# Computational redesign of an antibody Fv against a DUF3192 domain-containing protein

The most distinctive residue of this site is an aspartate near the end of the target's last strand, an acidic side chain set between polar and hydrophobic neighbours. The target is the DUF3192 domain-containing protein from *Segatella buccae*, and the binder is an antibody Fv made of a heavy chain (HC) and a light chain (LC).

Target sequence: MSRFAREPVKLGMTKSEVVAKMGTPFRTDTYMEGEKHIDVLYYKENLRVGVTPYDVTTTLLFEDGILKSIKQDDKLLQENSVKVDIDKK

Starting design: VH: EVQLVESGGGLVQPGGSLRLSCAASGFTFSSYFMHWVRQAPGKGLEWVAYIYAKYGDTYYADSVKGRFTISADTSKNTAYLQMNSLRAEDTAVYYCARAYGEGLGVIGAYLLFAYWGQGTLVTVSS VL: DIQMTQSPSSLSASVGDRVTITCRASQSIDNLLAWYQQKPGKAPKLLIYSASYLYSGVPSRFSGSRSGTDFTLTISSLQPEDFATYYCQQYESDSATFGQGTKVEIK

Here is the predicted structure of the unmutated complex.
Amino acid sequence: MSRFAREPVKLGMTKSEVVAKMGTPFRTDTYMEGEKHIDVLYYKENLRVGVTPYDVTTTLLFEDGILKSIKQDDKLLQENSVKVDIDKK
Amino acid sequence: EVQLVESGGGLVQPGGSLRLSCAASGFTFSSYFMHWVRQAPGKGLEWVAYIYAKYGDTYYADSVKGRFTISADTSKNTAYLQMNSLRAEDTAVYYCARAYGEGLGVIGAYLLFAYWGQGTLVTVSS
Amino acid sequence: DIQMTQSPSSLSASVGDRVTITCRASQSIDNLLAWYQQKPGKAPKLLIYSASYLYSGVPSRFSGSRSGTDFTLTISSLQPEDFATYYCQQYESDSATFGQGTKVEIK
Repeated sequence: MSRFAREPVKLGMTKSEVVAKMGTPFRTDTYMEGEKHIDVLYYKENLRVGVTPYDVTTTLLFEDGILKSIKQDDKLLQENSVKVDIDKK
Repeated sequence: EVQLVESGGGLVQPGGSLRLSCAASGFTFSSYFMHWVRQAPGKGLEWVAYIYAKYGDTYYADSVKGRFTISADTSKNTAYLQMNSLRAEDTAVYYCARAYGEGLGVIGAYLLFAYWGQGTLVTVSS
Repeated sequence: DIQMTQSPSSLSASVGDRVTITCRASQSIDNLLAWYQQKPGKAPKLLIYSASYLYSGVPSRFSGSRSGTDFTLTISSLQPEDFATYYCQQYESDSATFGQGTKVEIK
């Protein structure tokens, strides 16, 4: 289960509160959108769902230091041993 | 509006087979974990299986593993439960349920059952 | 598997009563517990997730709490539409498990 499901962060939290709770993100993007200061923090997790491994990225968007959106994206972590054996035939 | 409509329930003898369908609408079908949850008459709820159609990922309760197969046809927005080697203890109302959010979810994970169909009754009896 | 032990199995109450239902997990599940309401002949409805968060549209008279592996659903002032069976469900593991249910009946 994702850390973000176990210990939810909430919209309206500051960037420093989130980093104190969740630790250093693996990537941060910073830019201006109009006069708003935008920070985007990316957290990665390897999660097992049933028997299936996923690479999960949680993306936190901050406007002027305030959390405004939370997204998660999953990617199946593939093992190619079975497909390689089939292709050799 | 999210809608889930189960069908395919009925009376079947022990050892028999039955296929349930869950027709879904109002959301991007492949982006959500879809579940079967059953309830024996006068009893509590028991989770049966899930499918995540985006990757074809499936998982089963131990009580049905090897006998039941969950599948999906994304072109029809429909999940299926193929039930083989049916036993009297499989007698239940079978509900189709959709997870609260897309994918693994931020708040509720893929195991929060936010939307449910009306259920379809399966009776396994001699 | 994580076993969820729910108590009481049934209770009788009057409109306006404060009702408390408990659920105990056989091992730590953090706050990964949901509560559902089910009326006869109907599918369950999600009430509470993450032990204490109200699902959208759920009246504020419903609340949930956690103490270790003990979880509580409270109805602060029972209404006629609250007579139903209530289930807890853990979602810490991939095999979701439910409590046995608590039937709330009219006294």

Numbering runs sequentially along each chain shown, and binder residues carry the prefix HC or LC, while residues without one belong to the target. All structures and outcomes reported here were computed by a structure prediction model, and none has been tested at the bench.

The aspartate is Asp74. In the starting design it was met by the second heavy-chain loop (CDR-H2), through HC Tyr52, HC Lys54 and HC Tyr55. CDR-H3 lay over the hydrophobic strand residues Leu47, Val49 and Ile70, and the light chain covered the N-terminal segment around Arg6. Each candidate below was compared with the baseline, meaning the best design up to that point.

## 1. HC Asp57, HC Tyr110 and LC Asp30

The first candidate combined the replacements HC Asp57Glu, HC Tyr110Trp and LC Asp30Glu, and it was predicted to bind worse than the baseline. In CDR-H2, HC Asp57 had hydrogen-bonded to Thr52 and Tyr54; HC Glu57 kept only the bond to Thr52. HC Trp110 still packed on Met1 and Val49, and LC Glu30 kept the salt bridge with Arg6. The longer side chain at HC 57 may have suited this spot less well, though the three replacements were not separated.

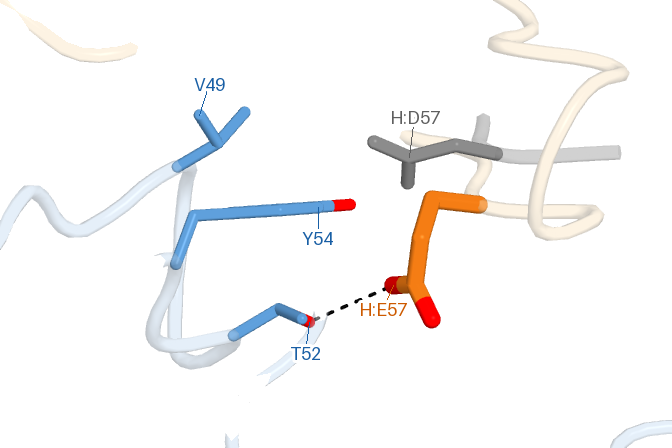
Close-up of HC Asp57Glu with target residues Val49, Thr52 and Tyr54; the old side chain is gray, the new one orange and the target blue. Throughout, dashed lines are the polar contacts of just the one model drawn; only those that persist from model to model count as bonds in the text.

## 2. HC Tyr52 and LC Tyr91

With HC Tyr52Arg and LC Tyr91Phe, the modelled interface improved, and this candidate became the baseline. HC Tyr52 had packed on Tyr54 and Asp74 and hydrogen-bonded to Asp74. HC Arg52 formed a salt bridge with Asp74 and a hydrogen bond to Tyr54. LC Phe91, in CDR-L3, made only slight contact with Met1 and Ala5. A positive charge facing Asp74 probably helped, although LC Tyr91Phe was changed at the same time.

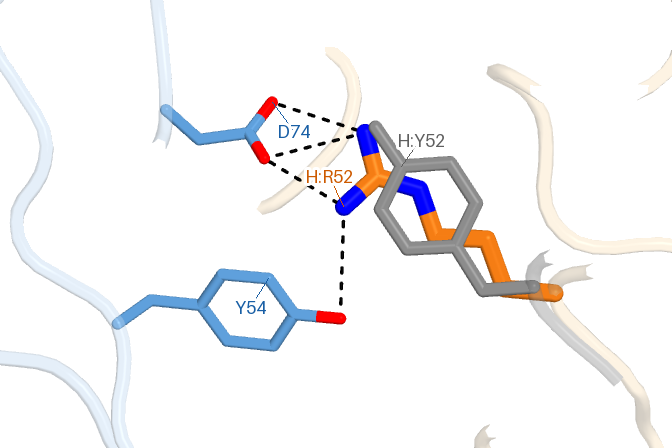
Close-up of HC Tyr52Arg with target residues Tyr54 and Asp74.

## 3. HC Tyr50, HC Asp57 and HC Ile107

The replacements HC Tyr50Gln, HC Asp57Tyr and HC Ile107Lys were together expected to reduce affinity greatly, so the baseline stood. HC Ile107, in CDR-H3, had packed on Leu47, Tyr54, Val56 and Asp74, whereas HC Lys107 merely brushed Phe4, Val9 and Ile70. HC Gln50 lost the packing on Val49, and HC Tyr57 lost both hydrogen bonds while adding contact with Leu76. The binder also shifted on the target. A charged lysine was probably a poor match for a largely hydrophobic patch.

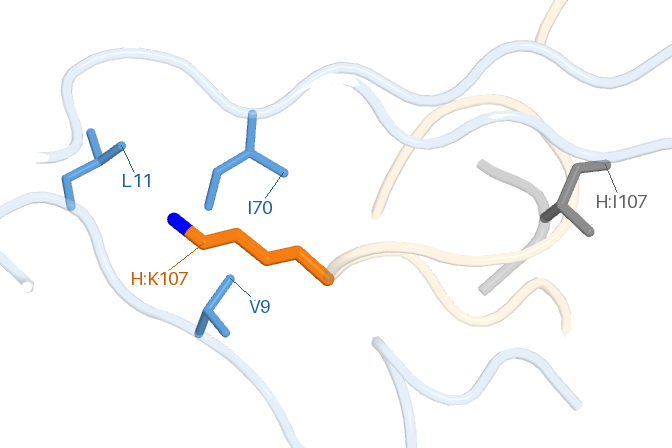
Close-up of HC Ile107Lys with target residues Val9, Leu11 and Ile70, the old binder laid onto the new pose.

## 4. HC Leu104 and HC Val106

For HC Leu104Thr with HC Val106Tyr, both in CDR-H3, predicted binding was essentially unchanged, and the baseline was retained. HC Thr104 packed on Phe4 and Ala5 instead of Pro8 and kept its backbone hydrogen bond to Gln72. HC Tyr106 touched Gln72 and Asp74 only lightly. Neighbouring residues gained contacts with Met1, Ser2 and Gln72, and the contacts do not show why these brought no benefit.

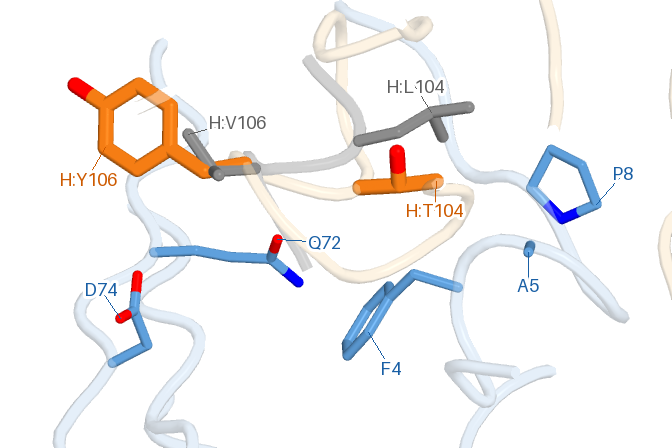
Close-up of HC Leu104Thr and HC Val106Tyr with target residues Phe4, Ala5, Pro8, Gln72 and Asp74.

## 5. HC Tyr50, HC Tyr110 and LC Asn31

Replacing HC Tyr50 with Ser, HC Tyr110 with Leu and LC Asn31 with Leu gave a candidate predicted to bind far worse, and it was not carried forward. HC Ser50 lost its packing on Val49, and HC Leu110 lost Met1 and most of its contact with Val49. In CDR-L1, LC Leu31 still packed on Arg6 but no longer hydrogen-bonded to that residue's backbone. Smaller or nonpolar side chains probably could not replace what the tyrosines and asparagine had supplied.

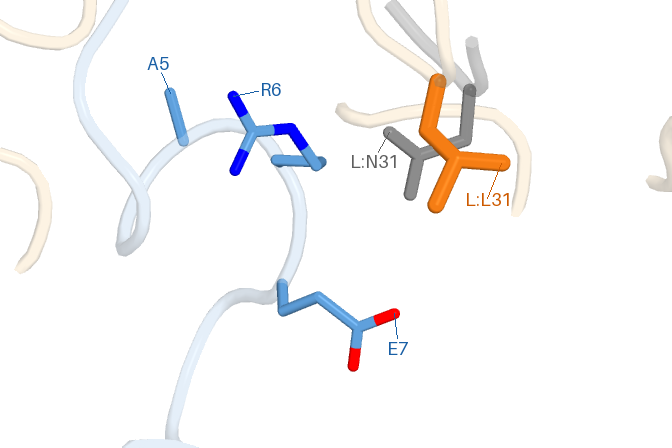
Close-up of LC Asn31Leu with target residues Ala5, Arg6 and Glu7.

## 6. HC Ile107, HC Gly108, HC Tyr110 and LC Ser50

This candidate carried HC Ile107Asn, HC Gly108Pro, HC Tyr110Arg and LC Ser50Pro. Its modelled interface deteriorated severely, and the baseline was kept. In the baseline, HC Ile107 and HC Tyr110 packed on mainly hydrophobic residues, HC Gly108 lay lightly against the N-terminal segment, and LC Ser50 hydrogen-bonded to the backbone of Ala5 and packed on Pro8. The new side chains were not placed reliably, so their contacts cannot be read. Polar asparagine and charged arginine may have suited the hydrophobic surface poorly.

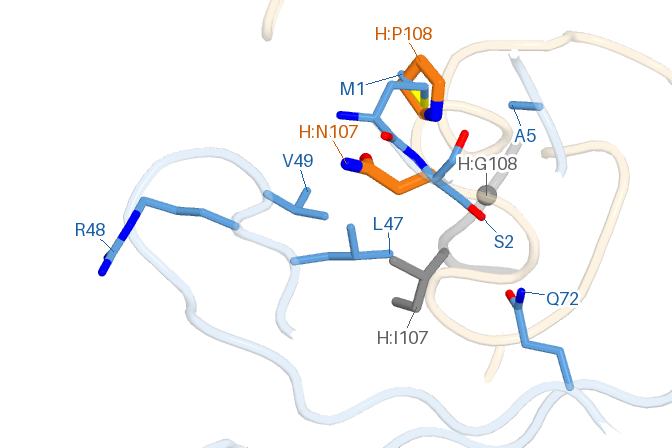
Close-up of HC Ile107Asn and HC Gly108Pro with target residues Met1, Ser2, Ala5, Leu47, Arg48, Val49 and Gln72, the variant laid onto the earlier design's pose.

## 7. HC Tyr100, HC Val106, HC Gly108 and HC Tyr110

Four CDR-H3 replacements, HC Tyr100Asp, HC Val106Leu, HC Gly108Trp and HC Tyr110Val, were together expected to enhance affinity, and the candidate became the baseline. HC Trp108 packed on Ser2, Phe4, Thr58, Ile70 and Gln72, where glycine had barely made contact. HC Leu106 gained a backbone hydrogen bond to Gln72, HC Val110 kept Val49 but lost Met1, and HC Asp100, like the tyrosine before it, touched nothing. The large aromatic surface of tryptophan is a plausible source of the gain, but no candidate isolated it.

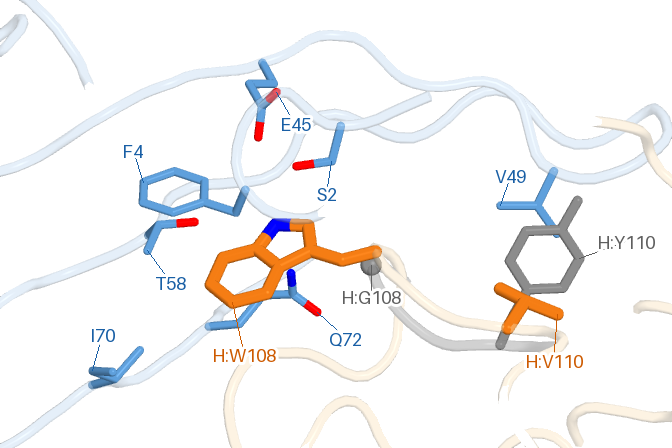
Close-up of HC Gly108Trp and HC Tyr110Val with target residues Ser2, Phe4, Glu45, Val49, Thr58, Ile70 and Gln72.

## 8. HC Leu106, HC Ile107, LC Asn31 and LC Leu32

Next came HC Leu106His, HC Ile107Tyr, LC Asn31Gln and LC Leu32Ile; predicted binding was reduced and the baseline stayed. HC Tyr107 packed only on Gln72, losing Leu47, Tyr54, Val56 and Asp74. HC His106 lost its backbone hydrogen bond to Gln72. LC Gln31 kept its hydrogen bond to the backbone of Arg6, while LC Ile32 lost Met1 and Ala5. HC Trp108 also moved off Ser2 and Phe4. Tyrosine may have been too large for the place isoleucine had filled.

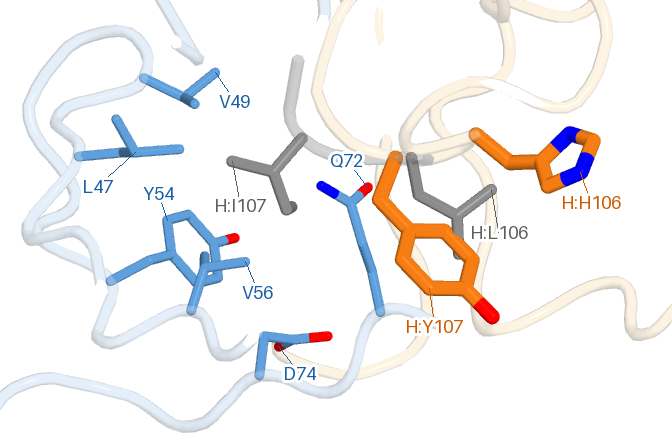
Close-up of HC Ile107Tyr and HC Leu106His with target residues Leu47, Val49, Tyr54, Val56, Gln72 and Asp74.

## 9. LC Asn31, LC Leu32, LC Tyr49 and LC Tyr53

A light-chain candidate with LC Asn31Gly, LC Leu32Phe, LC Tyr49Arg and LC Tyr53Trp was predicted to bind worse than the baseline, which remained in place. LC Gly31 lost all contact with Arg6, while LC Phe32 preserved the packing on Met1, Ala5 and Arg6. LC Arg49 barely met Pro8, and LC Trp53 gained Lys10 but lost the hydrogen bond to Lys21. Missing polar contacts at LC 31 and LC 53 may have outweighed the added aromatic surface.

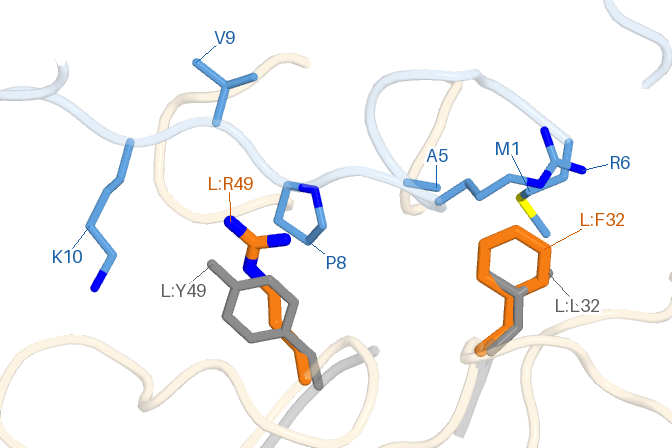
Close-up of LC Leu32Phe and LC Tyr49Arg with target residues Met1, Ala5, Arg6, Pro8, Val9 and Lys10.

## 10. HC Val110, LC Ser93 and LC Ala96

The trio HC Val110Tyr, LC Ser93Asp and LC Ala96Pro improved the modelled interface, and the candidate was adopted as the baseline. HC Tyr110 packed on Met1 as well as Val49, whereas valine had reached only Val49. Neither light-chain position touched the target before or after. The larger aromatic side chain at HC 110 is therefore the likeliest contributor, although indirect effects of the other two cannot be excluded.

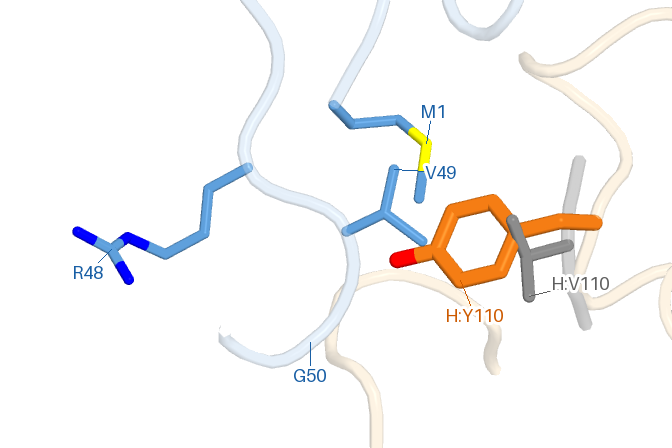
Close-up of HC Val110Tyr with target residues Met1, Arg48, Val49 and Gly50.

## 11. HC Tyr59, HC Leu106, LC Asp30 and LC Tyr53

The combination of HC Tyr59Met, HC Leu106Val, LC Asp30Ala and LC Tyr53Gln was expected to reduce affinity greatly, leaving the baseline unchanged. LC Ala30 lost the salt bridge with Arg6, and LC Gln53 kept Pro8 but lost the hydrogen bond to Lys21. HC Val106 gave up packing on Ile70 and Gln72 for a backbone hydrogen bond to Gln72, while HC Met59 still packed on Gly50. Uncharged alanine cannot pair with Arg6, which probably contributed.

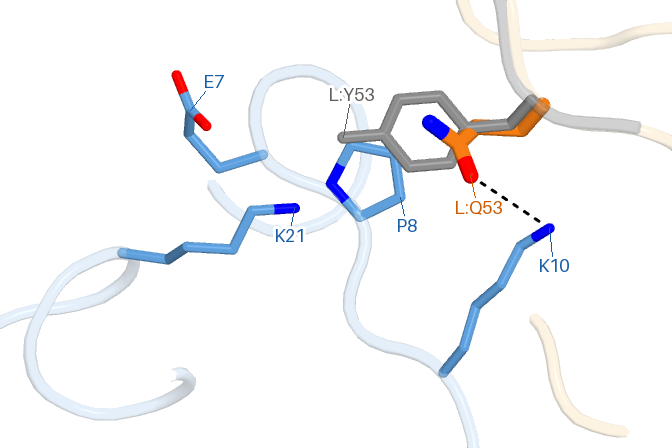
Close-up of LC Tyr53Gln with target residues Glu7, Pro8, Lys10 and Lys21.

## 12. HC Asp57 and HC Tyr59

When HC Asp57 and HC Tyr59 were both replaced by isoleucine, the candidate was predicted to bind worse, and the baseline held. HC Ile57 retained packing on Thr52 but lost the hydrogen bonds to Thr52 and Tyr54, and HC Ile59 no longer touched Gly50. A nonpolar side chain cannot form the hydrogen bonds aspartate made, a likely part of the loss.

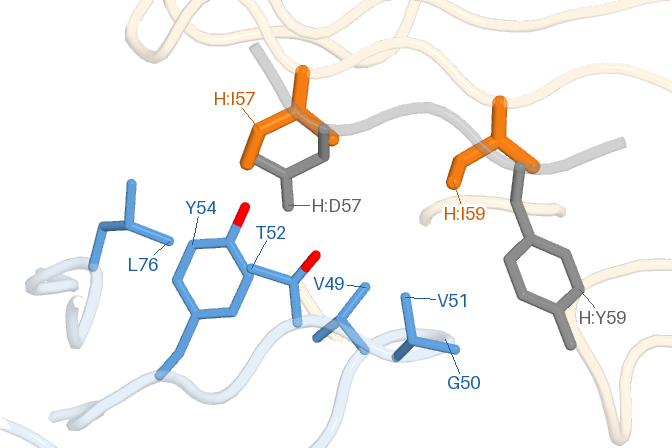
Close-up of HC Asp57Ile and HC Tyr59Ile with target residues Val49, Gly50, Val51, Thr52, Tyr54 and Leu76.

## 13. HC Tyr59 and LC Ser50

HC Tyr59Leu and LC Ser50Arg together caused a large drop in predicted binding, so the baseline was not replaced. HC Leu59 still packed on Gly50. In CDR-L2, LC Arg50 exchanged the hydrogen bond to the backbone of Ala5 for bonds to the backbones of Phe4 and Val9, and it lost Pro8. HC Leu104 and HC Leu106 also came away from Ile70. The much larger arginine may have disturbed a close fit.

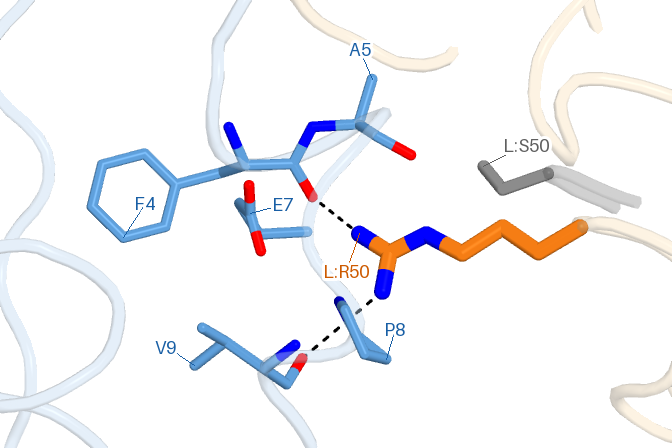
Close-up of LC Ser50Arg with target residues Phe4, Ala5, Glu7, Pro8 and Val9.

## 14. HC Arg52 and LC Phe91

The candidate with HC Arg52Lys and LC Phe91Gly was predicted to bind far worse than the baseline, which was kept. HC Lys52 preserved the salt bridge with Asp74 but lost the hydrogen bond to Tyr54, and LC Gly91 retained only a slight touch on Met1. Charge alone was apparently not enough at HC 52, yet these modest contact changes do not fully account for so large a decline.

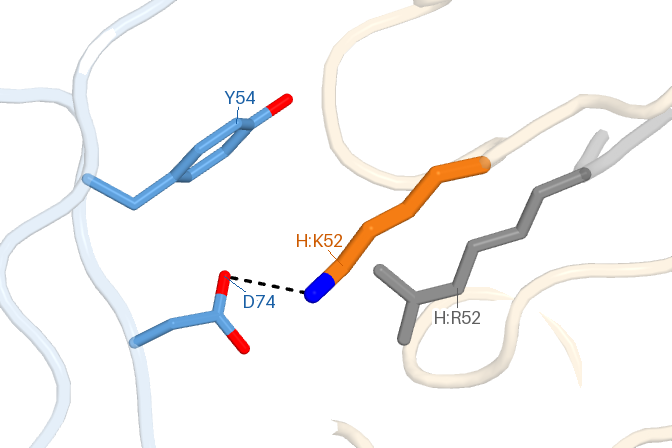
Close-up of HC Arg52Lys with target residues Tyr54 and Asp74.

## 15. HC Tyr55, HC Asp57 and HC Leu111

With HC Tyr55Arg, HC Asp57Asn and HC Leu111Ala, the modelled interface deteriorated greatly, and the baseline was retained. HC Arg55 gained a salt bridge with Asp74 but lost its packing on Lys75 and Leu76. HC Asn57 kept the hydrogen bond to Tyr54 and lost the one to Thr52. HC 111 touched nothing in either design. Arginine's positive charge close to Lys75 may have been unfavourable.

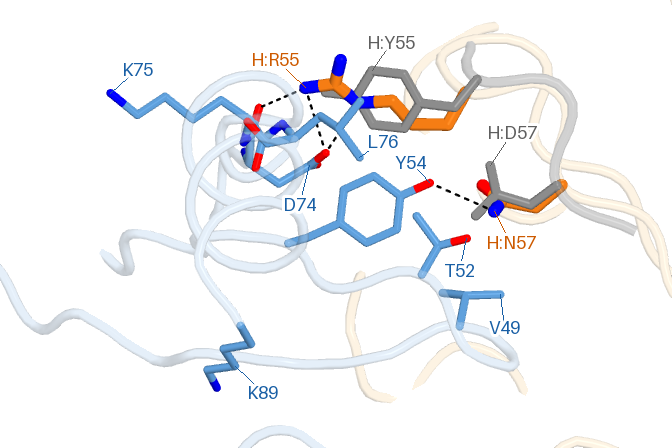
Close-up of HC Tyr55Arg and HC Asp57Asn with target residues Val49, Thr52, Tyr54, Asp74, Lys75, Leu76 and Lys89.

## 16. HC Tyr55, LC Asp30 and LC Asn31

HC Tyr55Trp, LC Asp30Glu and LC Asn31Trp formed a candidate whose predicted binding was reduced, and the baseline stood. HC Trp55 kept its packing on Tyr54, Lys75 and Leu76 but lost the hydrogen bond to the backbone of Asp74. LC Glu30 maintained the salt bridge with Arg6. LC Trp31 barely contacted Arg6 and lost the hydrogen bond to its backbone, perhaps because the bulky aromatic group could not replace the small polar asparagine.

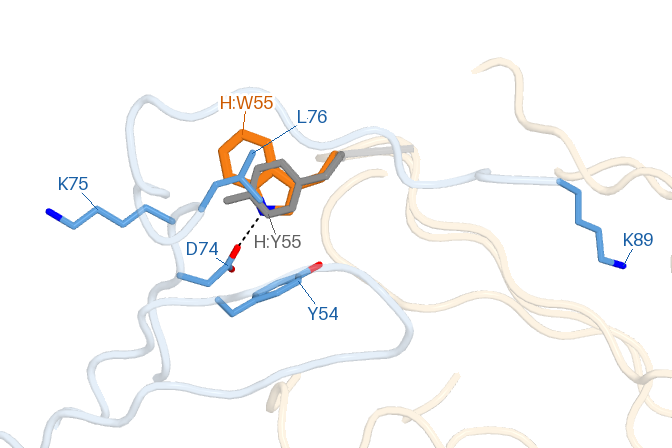
Close-up of HC Tyr55Trp with target residues Tyr54, Asp74, Lys75, Leu76 and Lys89.

## The final design

The best design was the candidate from section 10, predicted to bind far better than the starting design. It differed from the start by HC Tyr52Arg, HC Tyr100Asp, HC Val106Leu, HC Gly108Trp, LC Tyr91Phe, LC Ser93Asp and LC Ala96Pro; HC 110 had returned to tyrosine.

Final design: VH: EVQLVESGGGLVQPGGSLRLSCAASGFTFSSYFMHWVRQAPGKGLEWVAYIRAKYGDTYYADSVKGRFTISADTSKNTAYLQMNSLRAEDTAVYYCARADGEGLGLIWAYLLFAYWGQGTLVTVSS VL: DIQMTQSPSSLSASVGDRVTITCRASQSIDNLLAWYQQKPGKAPKLLIYSASYLYSGVPSRFSGSRSGTDFTLTISSLQPEDFATYYCQQFEDDSPTFGQGTKVEIK

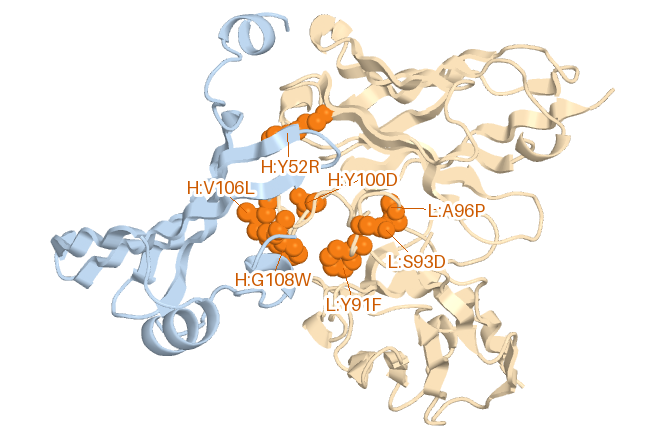
The whole final complex, with the target pale blue, the binder pale orange and the side chains that differ from the start shown as orange spheres.

## What this target wants from a binder

The predictions favor a CDR-H2 that answers Asp74 with charge and hydrogen bonds. Arginine at HC 52 was preferred to tyrosine or lysine, and tyrosine at HC 55 to arginine or tryptophan. Aspartate at HC 57 outlasted glutamate, tyrosine, isoleucine and asparagine, each of which lost at least one hydrogen bond. Tyrosine also remained at HC 59, but methionine and leucine kept its contact with Gly50, so packing there does not explain the preference.

In CDR-H3, the predictions favor isoleucine at HC 107, where lysine, asparagine and tyrosine all came with losses, and large aromatic residues at HC 108 and HC 110. HC 104 seemed more tolerant, at least alongside a change at HC 106.

On the light chain, they favor an acidic residue at LC 30 to pair with Arg6, asparagine at LC 31 and small, polar serine at LC 50. Glutamate at LC 30 kept the salt bridge but appeared only in weaker candidates.

The features to avoid are charged or polar side chains against the hydrophobic patch at HC 107, and proline or arginine at LC 50. Nearly all these replacements were tested in combination, so each preference is a computed tendency rather than an isolated effect.